Side-chain swaps in a nanobody against a Psychrosphaera response regulator

The target, a response regulator from an unclassified Psychrosphaera, or possibly one domain of it: MINLLLVDDDQDDIYFFKQAVKKVALPINLSTYRDGKEICDYLAVNKDCENSIVLLDLNMPGIGGLETLRIIRQSLGLVTLPVLIYTTSKNVKDIEESYKIGASSYIKKLDTINEIAAFLKSVVGFWAIYNRAINT

The starting nanobody: QVKLEESGGGLVQAGGSLRLSCAASGSISSIGGMGWFRQAPGKEREFVADIRLSDGKTYYADSVKGRFTIYRDNYKNTVYLQMNSLKPEDTAVYYCNADEGRTVNVYWGQGTQVTVSS

Predicted complex (target, then binder):
Amino acid sequence: MINLLLVDDDQDDIYFFKQAVKKVALPINLSTYRDGKEICDYLAVNKDCENSIVLLDLNMPGIGGLETLRIIRQSLGLVTLPVLIYTTSKNVKDIEESYKIGASSYIKKLDTINEIAAFLKSVVGFWAIYNRAINT
Amino acid sequence: QVKLEESGGGLVQAGGSLRLSCAASGSISSIGGMGWFRQAPGKEREFVADIRLSDGKTYYADSVKGRFTIYRDNYKNTVYLQMNSLKPEDTAVYYCNADEGRTVNVYWGQGTQVTVSS
């Protein structure tokens, strides 16, 4: 079971992602968070993240995605937690800064349920089959 | 736990109409959305339509826009799919689903067969 933590304030983006999870019928538990404060509050209390992956939008109200990533890596110390940026931004500076802070990957938001479903199959395949957690 | 029960499937000629129903029971206070997927033999499950229960916003697959309408009964936890101008390509088992808002626990019905003959 992969715990997928989607951090995004756009209700339509969240909606299409939910439908893709339903479509793939993979062992995914999806939870949604509307901003950086919500995900950081959750992670501060729920430190057992071995089967968790964060999908993080950069364009959110409040502290935004880059500062959220910084908090996850530096303040919470969650250095092995996969945090994949999932955003509309193609800005090279956003990509560079995300990786400097410690993003695990940078993904341009997908436009259709079928594209998101294909992405989910790839994410589950990679993390369940090929990725090695520190304590495995 | 949430239980979903579909009805309204059957055999219809191309150009005809059917209305599917999905009734939710059990621990239903946490349901945030209800909708329909379909699966034809040998194909992957395909999104059809969904309605967000908080504000009634509807979503449709492109292949059914303008022909299908999803709506709910305000007094019951029942969602309907009105299917008009049916085509042979709409032939599938139609599955009702429900999800719990912020945490996607997904519940599925057992499916109802829709067959559209040419």

Numbering runs sequentially along each chain, without an antibody scheme. The site centers on a target helix carrying acidic D12, aromatic Y15 and basic K18 and K22, with L30 and T32 on a neighboring strand. The binder's CDR2 loop meets the D12 end of the helix, CDR3 spans the lysines and the strand, and framework residues cover target Q19, K22 and K23.

All structures and effects come from comparing computed models, and none is measured. Each variant is made from the incumbent, the best design so far, and its swaps are kept only if it wins.

Problem: Binder V106, in CDR3, rests against target K22. Is the V106F variant predicted to be a better binder than the starting design?

Solution: Yes, far better, and it becomes the incumbent. F106 reaches target K18, V21, K22 and L30, probably filling a hydrophobic patch too broad for valine. Elsewhere, binder R52 gains a salt bridge to target D12, binder R45 hydrogen bonds to the target's K22 backbone, and binder D99 settles against target K18.

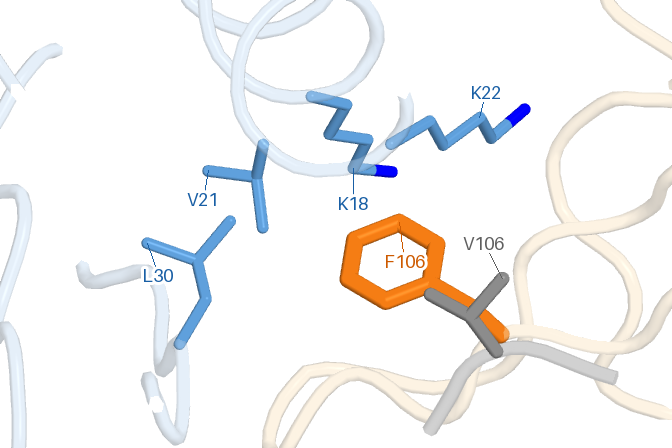
V106F, with the old side chain gray, the new one orange, and target K18, V21, K22 and L30 blue. Dashes in these pictures mark polar contacts in a single prediction; the text counts only contacts that most of the models share.

Problem: Binder Y59, in CDR2, hydrogen bonds to target D12 and touches Y15. Binder R102, in CDR3, bonds to the target's T32 backbone and pairs with E38, close to the like-charged R34. After Y59R/R102V, is the binder expected to attach better?

Solution: No, far less well. The model finds no reliable placement, so new contacts are unknown. Valine cannot form a salt bridge and arginine lacks the aromatic ring, so either swap could be responsible.

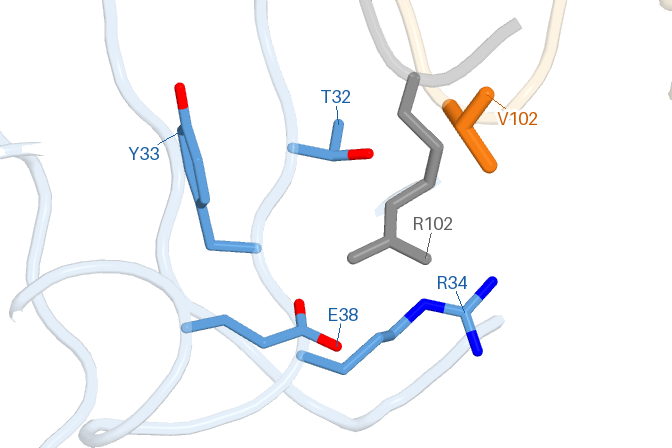
R102V, overlaid on the earlier design's pose, near target T32, R34 and E38.

Problem: R102K keeps the positive charge at the binder position that meets target T32 and E38. Is predicted binding up, down or flat?

Solution: Down. Lysine retains the salt bridge and a hydrogen bond to target T32, but the backbone-to-backbone bond disappears, which may loosen CDR3 from the strand. The contacts that binder R45 and D99 gained with V106F also go.

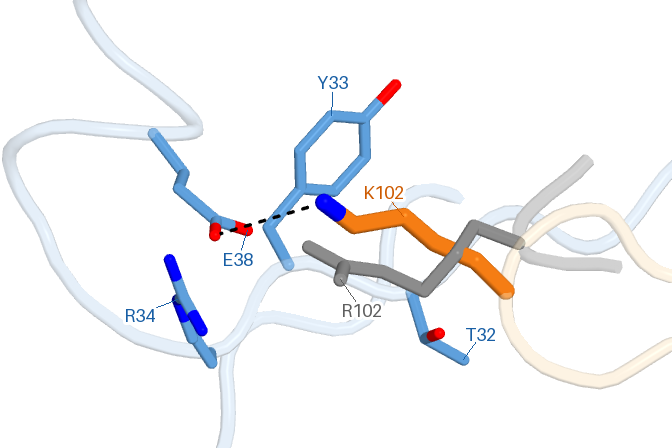
R102K beside target T32, R34 and E38.

Problem: Binder Y59 contacts target D12 and Y15, while binder F106 covers target K18, V21, K22 and L30. Is Y59E/F106R modelled as a better binder than the incumbent?

Solution: No, a far poorer one, with no dependable bound arrangement. Both swaps plausibly bring repulsion, placing glutamate near target D12 and arginine between the target's lysines.

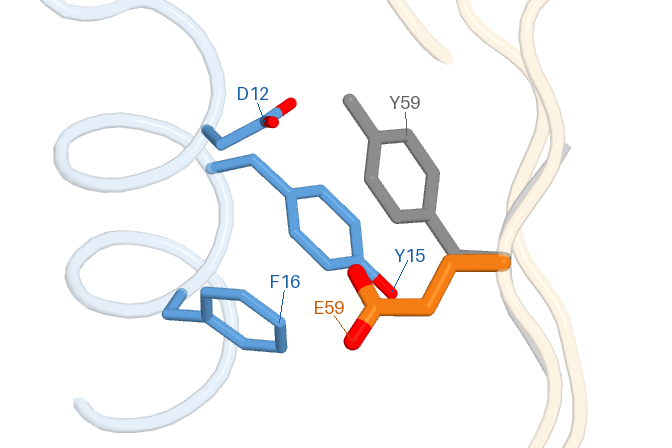
Y59E, superimposed on the earlier design's pose, near target D12, Y15 and F16.

Problem: Binder N105, in CDR3, makes no consistent contact with the target. Does N105P improve predicted attachment?

Solution: No, it weakens it greatly. Proline makes no lasting contact either. Binder G101 and V104 gain contacts, while R45 and D99 each lose one. Proline restricts the backbone and removes its amide hydrogen, so it may distort the segment between binder V104 and F106.

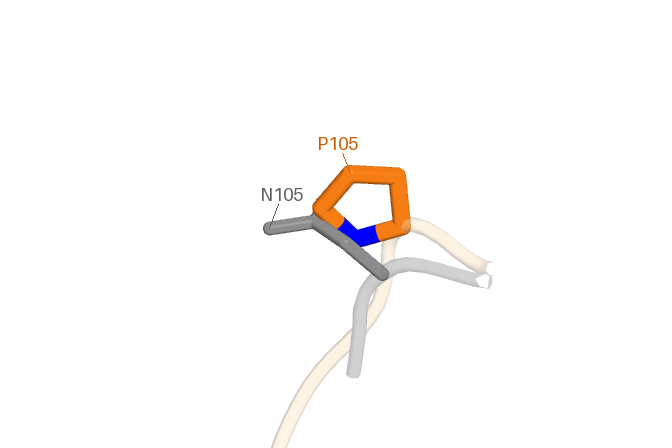
N105P, with no target residue near enough to draw.

Problem: Binder D50, in CDR2, lies against target Y15, and binder R102 holds target T32 and E38. After D50Q/R102Y, is computed binding up, down or flat?

Solution: Far down, and the binder's placement is too uncertain to read contacts. Tyrosine gives up the charge that pairs with target E38, while glutamine is longer than aspartate and neutral. Their effects cannot be separated.

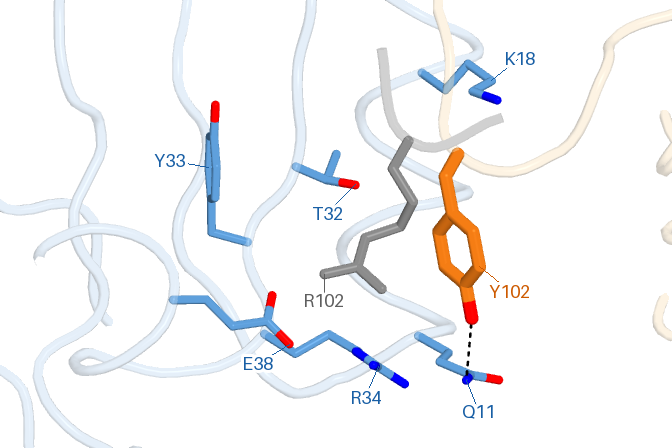
R102Y with target K18, T32, R34 and E38.

Problem: Binder R52, in CDR2, forms a salt bridge with target D12. Binder N97, in CDR3, touches and hydrogen bonds to target K22. Is R52L/N97Q predicted to outdo the incumbent?

Solution: No, it does far worse, and no convincing complex emerges. Leucine cannot pair with an acid, and glutamine's extra carbon may push its amide out of position. Either could contribute.

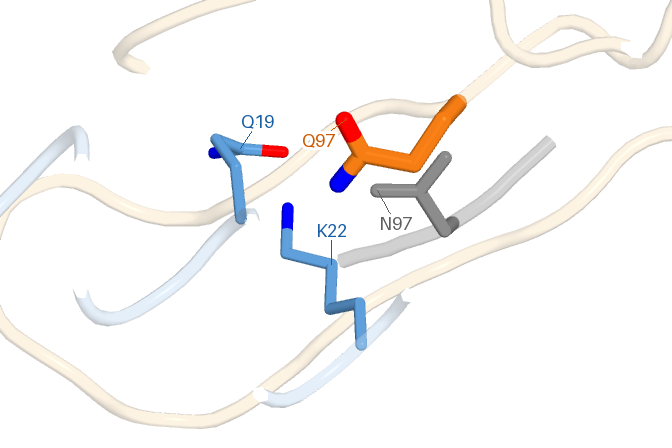
N97Q near target Q19 and K22.

Problem: Binder V104, in CDR3, nestles against target K18 and L30 and shares a backbone hydrogen bond with L30. After V104L, is the binder expected to attach better?

Solution: No, much less well. Leucine keeps both interactions with target L30 but loses K18. Valine's compact, beta-branched shape, which favors an extended backbone, probably fits better alongside the strand.

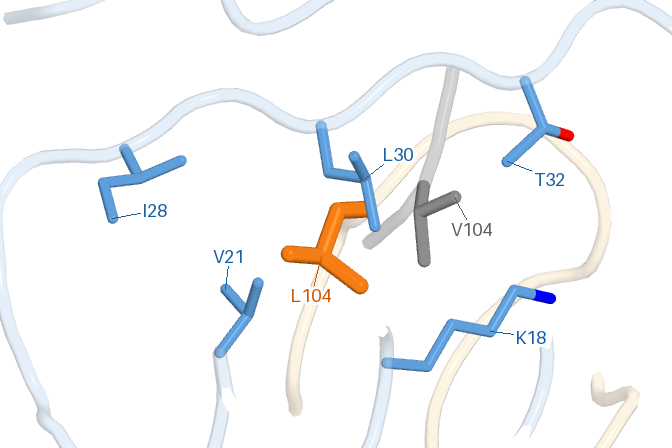
V104L among target K18, V21, L30 and T32.

Problem: E100R reverses the charge of a binder CDR3 residue that has no stable target contact. Is predicted binding up, down or flat?

Solution: Sharply down. Arginine finds no steady partner, and binder R45, R52 and D99 lose the contacts gained with V106F. Added positive charge may be unwelcome near the target's lysines, though no direct contact shows this.

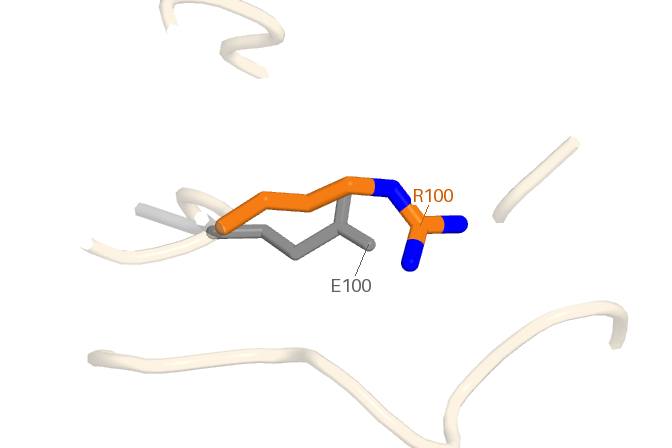
E100R, with no target residue within drawing range.

Problem: Binder F106 spans target K18, V21, K22 and L30. Is the F106I variant modelled as the better binder?

Solution: No, as a much poorer one. Isoleucine reaches only target V21 and K22. Together with the starting valine, this suggests that hydrophobicity alone is insufficient and the ring's breadth matters.

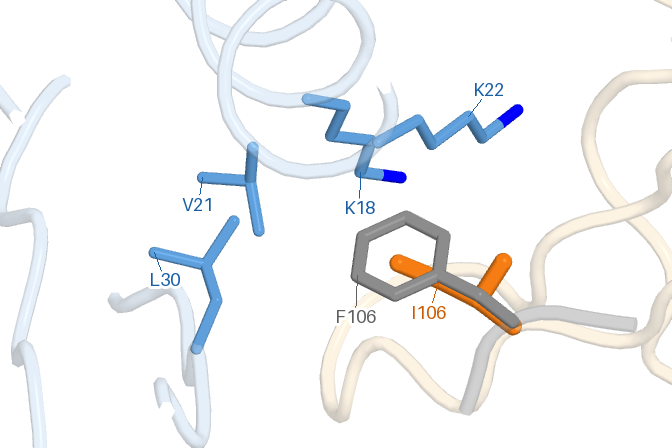
F106I facing target K18, V21, K22 and L30.

Problem: Binder Y59 hydrogen bonds to target D12 and leans on Y15, and binder R102 engages target T32 and E38. Does Y59L/R102K improve predicted attachment?

Solution: Yes, and this variant becomes the incumbent, with V106F retained. L59 sits against target Y15 and F16, while K102 keeps the backbone pairing with target T32 and the bridge to E38. Binder D50 and I51 gain backbone hydrogen bonds to target Y15, although binder K57 loses its bridge to target D12. Since R102K alone does worse, the gain probably comes from leucine suiting the aromatic patch, by itself or in concert with the lysine.

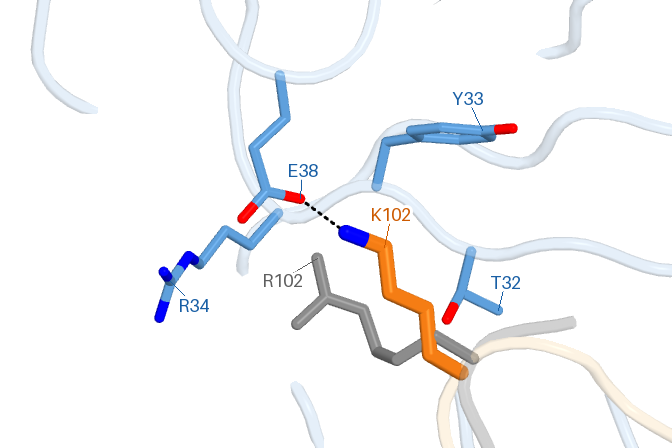
R102K next to target T32, Y33, R34 and E38.

Problem: In the new incumbent, binder F106 touches target V21 and K22. F106Y adds a hydroxyl to its ring. Is computed binding up, down or flat?

Solution: Down. Tyrosine touches the same residues, but binder K102 loses its backbone pairing with target T32. The hydroxyl gains no hydrogen bond to the target, so it may be costly to accommodate on a nonpolar patch.

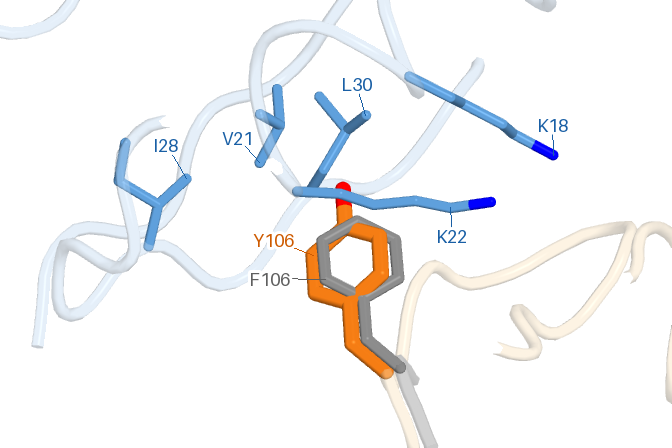
F106Y beside target K18, V21, K22 and L30.

Problem: Binder D50 now hydrogen bonds to target Y15, presses against Y15 and Q19, and forms a salt bridge with K22. Is D50E predicted to be a better binder than the incumbent?

Solution: No, far poorer, and the model cannot place it reliably. The charge is unchanged, so the likely problem is one extra carbon in a closely fitted polar network.

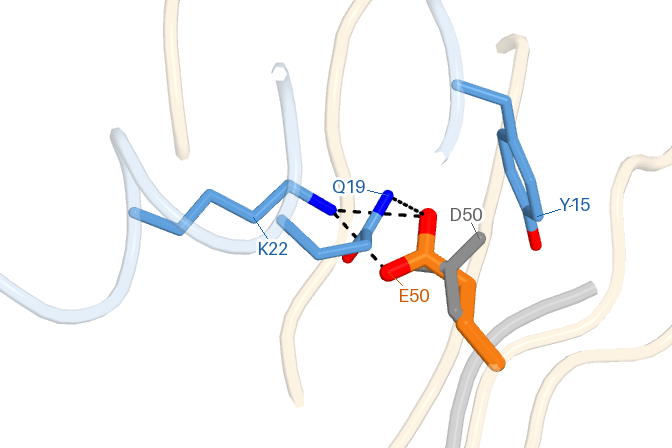
D50E with target Y15, Q19 and K22.

Problem: Binder R52 bonds to the target's Q11 backbone, pairs with D12, and both touches and hydrogen bonds to Y15. Binder V104 contacts target K18 and L30. After R52M/V104L, is the binder expected to attach better?

Solution: No, far less well. M52 retains only the packing against target Y15. L104 touches target K18 and L30 but loses the backbone bond. V104L is already harmful alone in the previous incumbent, so methionine's share is unclear.

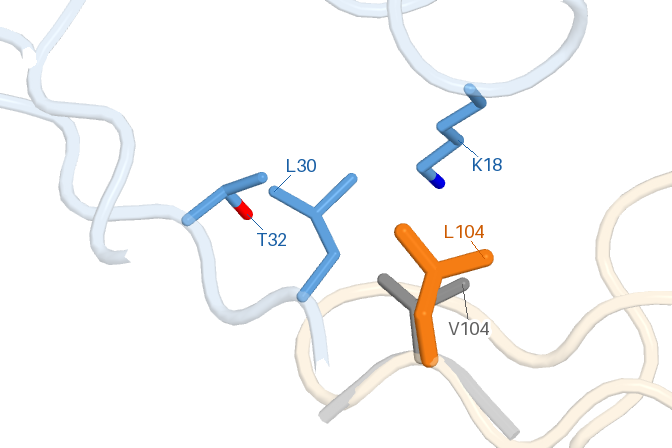
V104L near target K18, L30 and T32.

Problem: R52Q puts a neutral amide where the binder's arginine engages target Q11, D12 and Y15. Is predicted binding up, down or flat?

Solution: Steeply down. Glutamine merely rests against target Y15. Binder K57 regains its bridge to target D12 but loses its Y15 contacts. This single swap suggests that arginine's reach and charge are hard to replace.

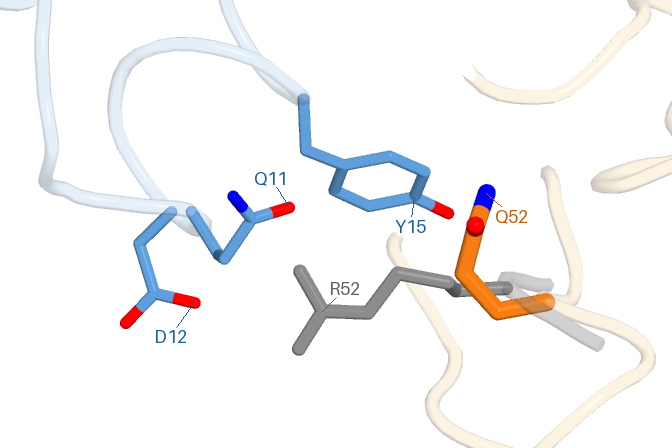
R52Q facing target Q11, D12 and Y15.

Problem: Binder S54, in CDR2, has no persistent target contact, while binder V104 touches target K18 and L30 and bonds to the L30 backbone. Is S54D/V104T modelled as the better binder?

Solution: No, the two are on par, and the incumbent stays. D54 finds no regular partner. T104 keeps both interactions with target L30 and adds a hydrogen bond to its backbone, but loses K18. Threonine shares valine's branched shape, which may explain the tolerance, although the swaps could offset each other.

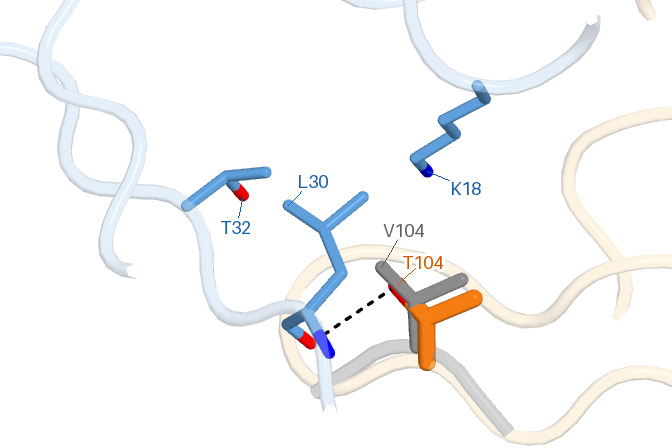
V104T alongside target K18, L30 and T32.

Problem: Binder L59 lies against target Y15 and F16, and the backbone of binder E100 now hydrogen bonds to target K18. Does L59F/E100I improve predicted attachment?

Solution: No, it worsens it greatly. F59 touches only target Y15, I100 has no steady contact, and binder D50 and I51 lose their hydrogen bonds to target Y15. The bulkier ring may unsettle CDR2, or removing the acid may reduce attraction to the target's lysines.

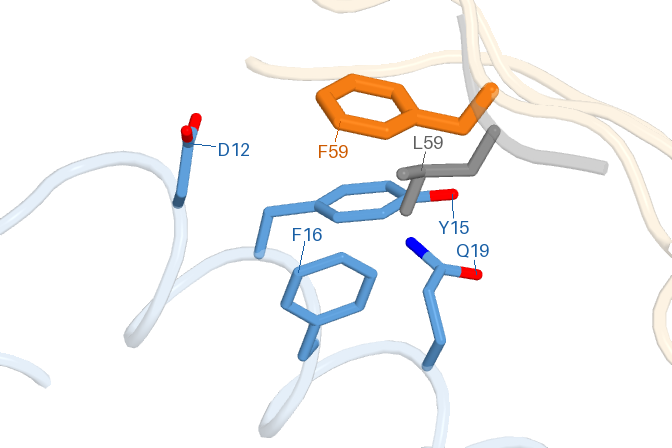
L59F among target D12, Y15, F16 and Q19.

Problem: Binder R52 holds target Q11, D12 and Y15, and binder F106 covers target V21 and K22. After R52M/F106M, is computed binding up, down or flat?

Solution: Far down, with no trustworthy pose to inspect. Methionine supplies neither arginine's charge nor phenylalanine's rigid face, so both loops may lose their grip.

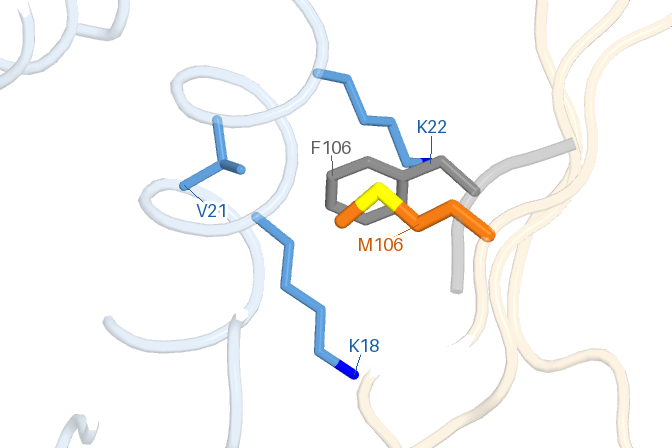
F106M beside target K18, V21 and K22.

The best design overall is Y59L/R102K/V106F, predicted to bind far better than the start, with an interface modelled at moderate confidence: QVKLEESGGGLVQAGGSLRLSCAASGSISSIGGMGWFRQAPGKEREFVADIRLSDGKTLYADSVKGRFTIYRDNYKNTVYLQMNSLKPEDTAVYYCNADEGKTVNFYWGQGTQVTVSS

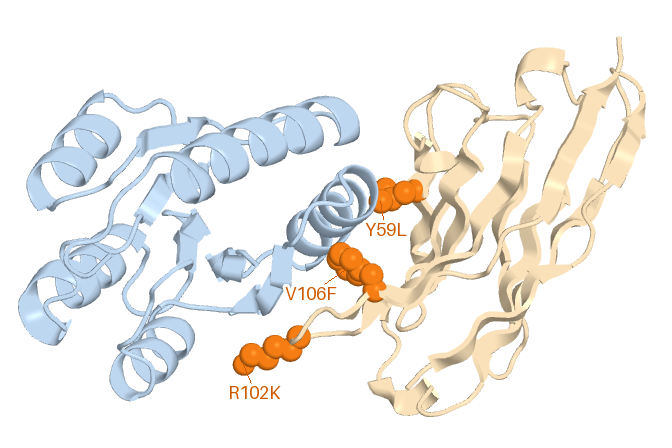
The final complex, with the target pale blue, the binder pale orange, and the side chains that differ from the start as orange spheres.

The predictions favor a binder that covers two nonpolar patches on this target and surrounds them with well-fitted polar contacts. Phenylalanine at binder position 106 suits target V21 and the carbon chain of K22 better than valine, isoleucine or tyrosine. Leucine at binder position 59, tested only together with K102, suits target Y15 and F16.

In CDR2, the models favor a long, positive arginine at 52 for target D12 and a short aspartate at 50 for target Y15 and K22. In CDR3, they favor a small beta-branched residue at 104 against target L30, and the best design keeps a positive residue at 102 facing target E38, with binder N97 and D99 around target K22.

The changes to avoid, by these predictions, are longer side chains at binder positions 50 and 104, loss of the arginine at 52, proline at 105 and a charge reversal at 100. Even a conservative swap, or one at a residue with no steady target contact, can carry a large predicted cost.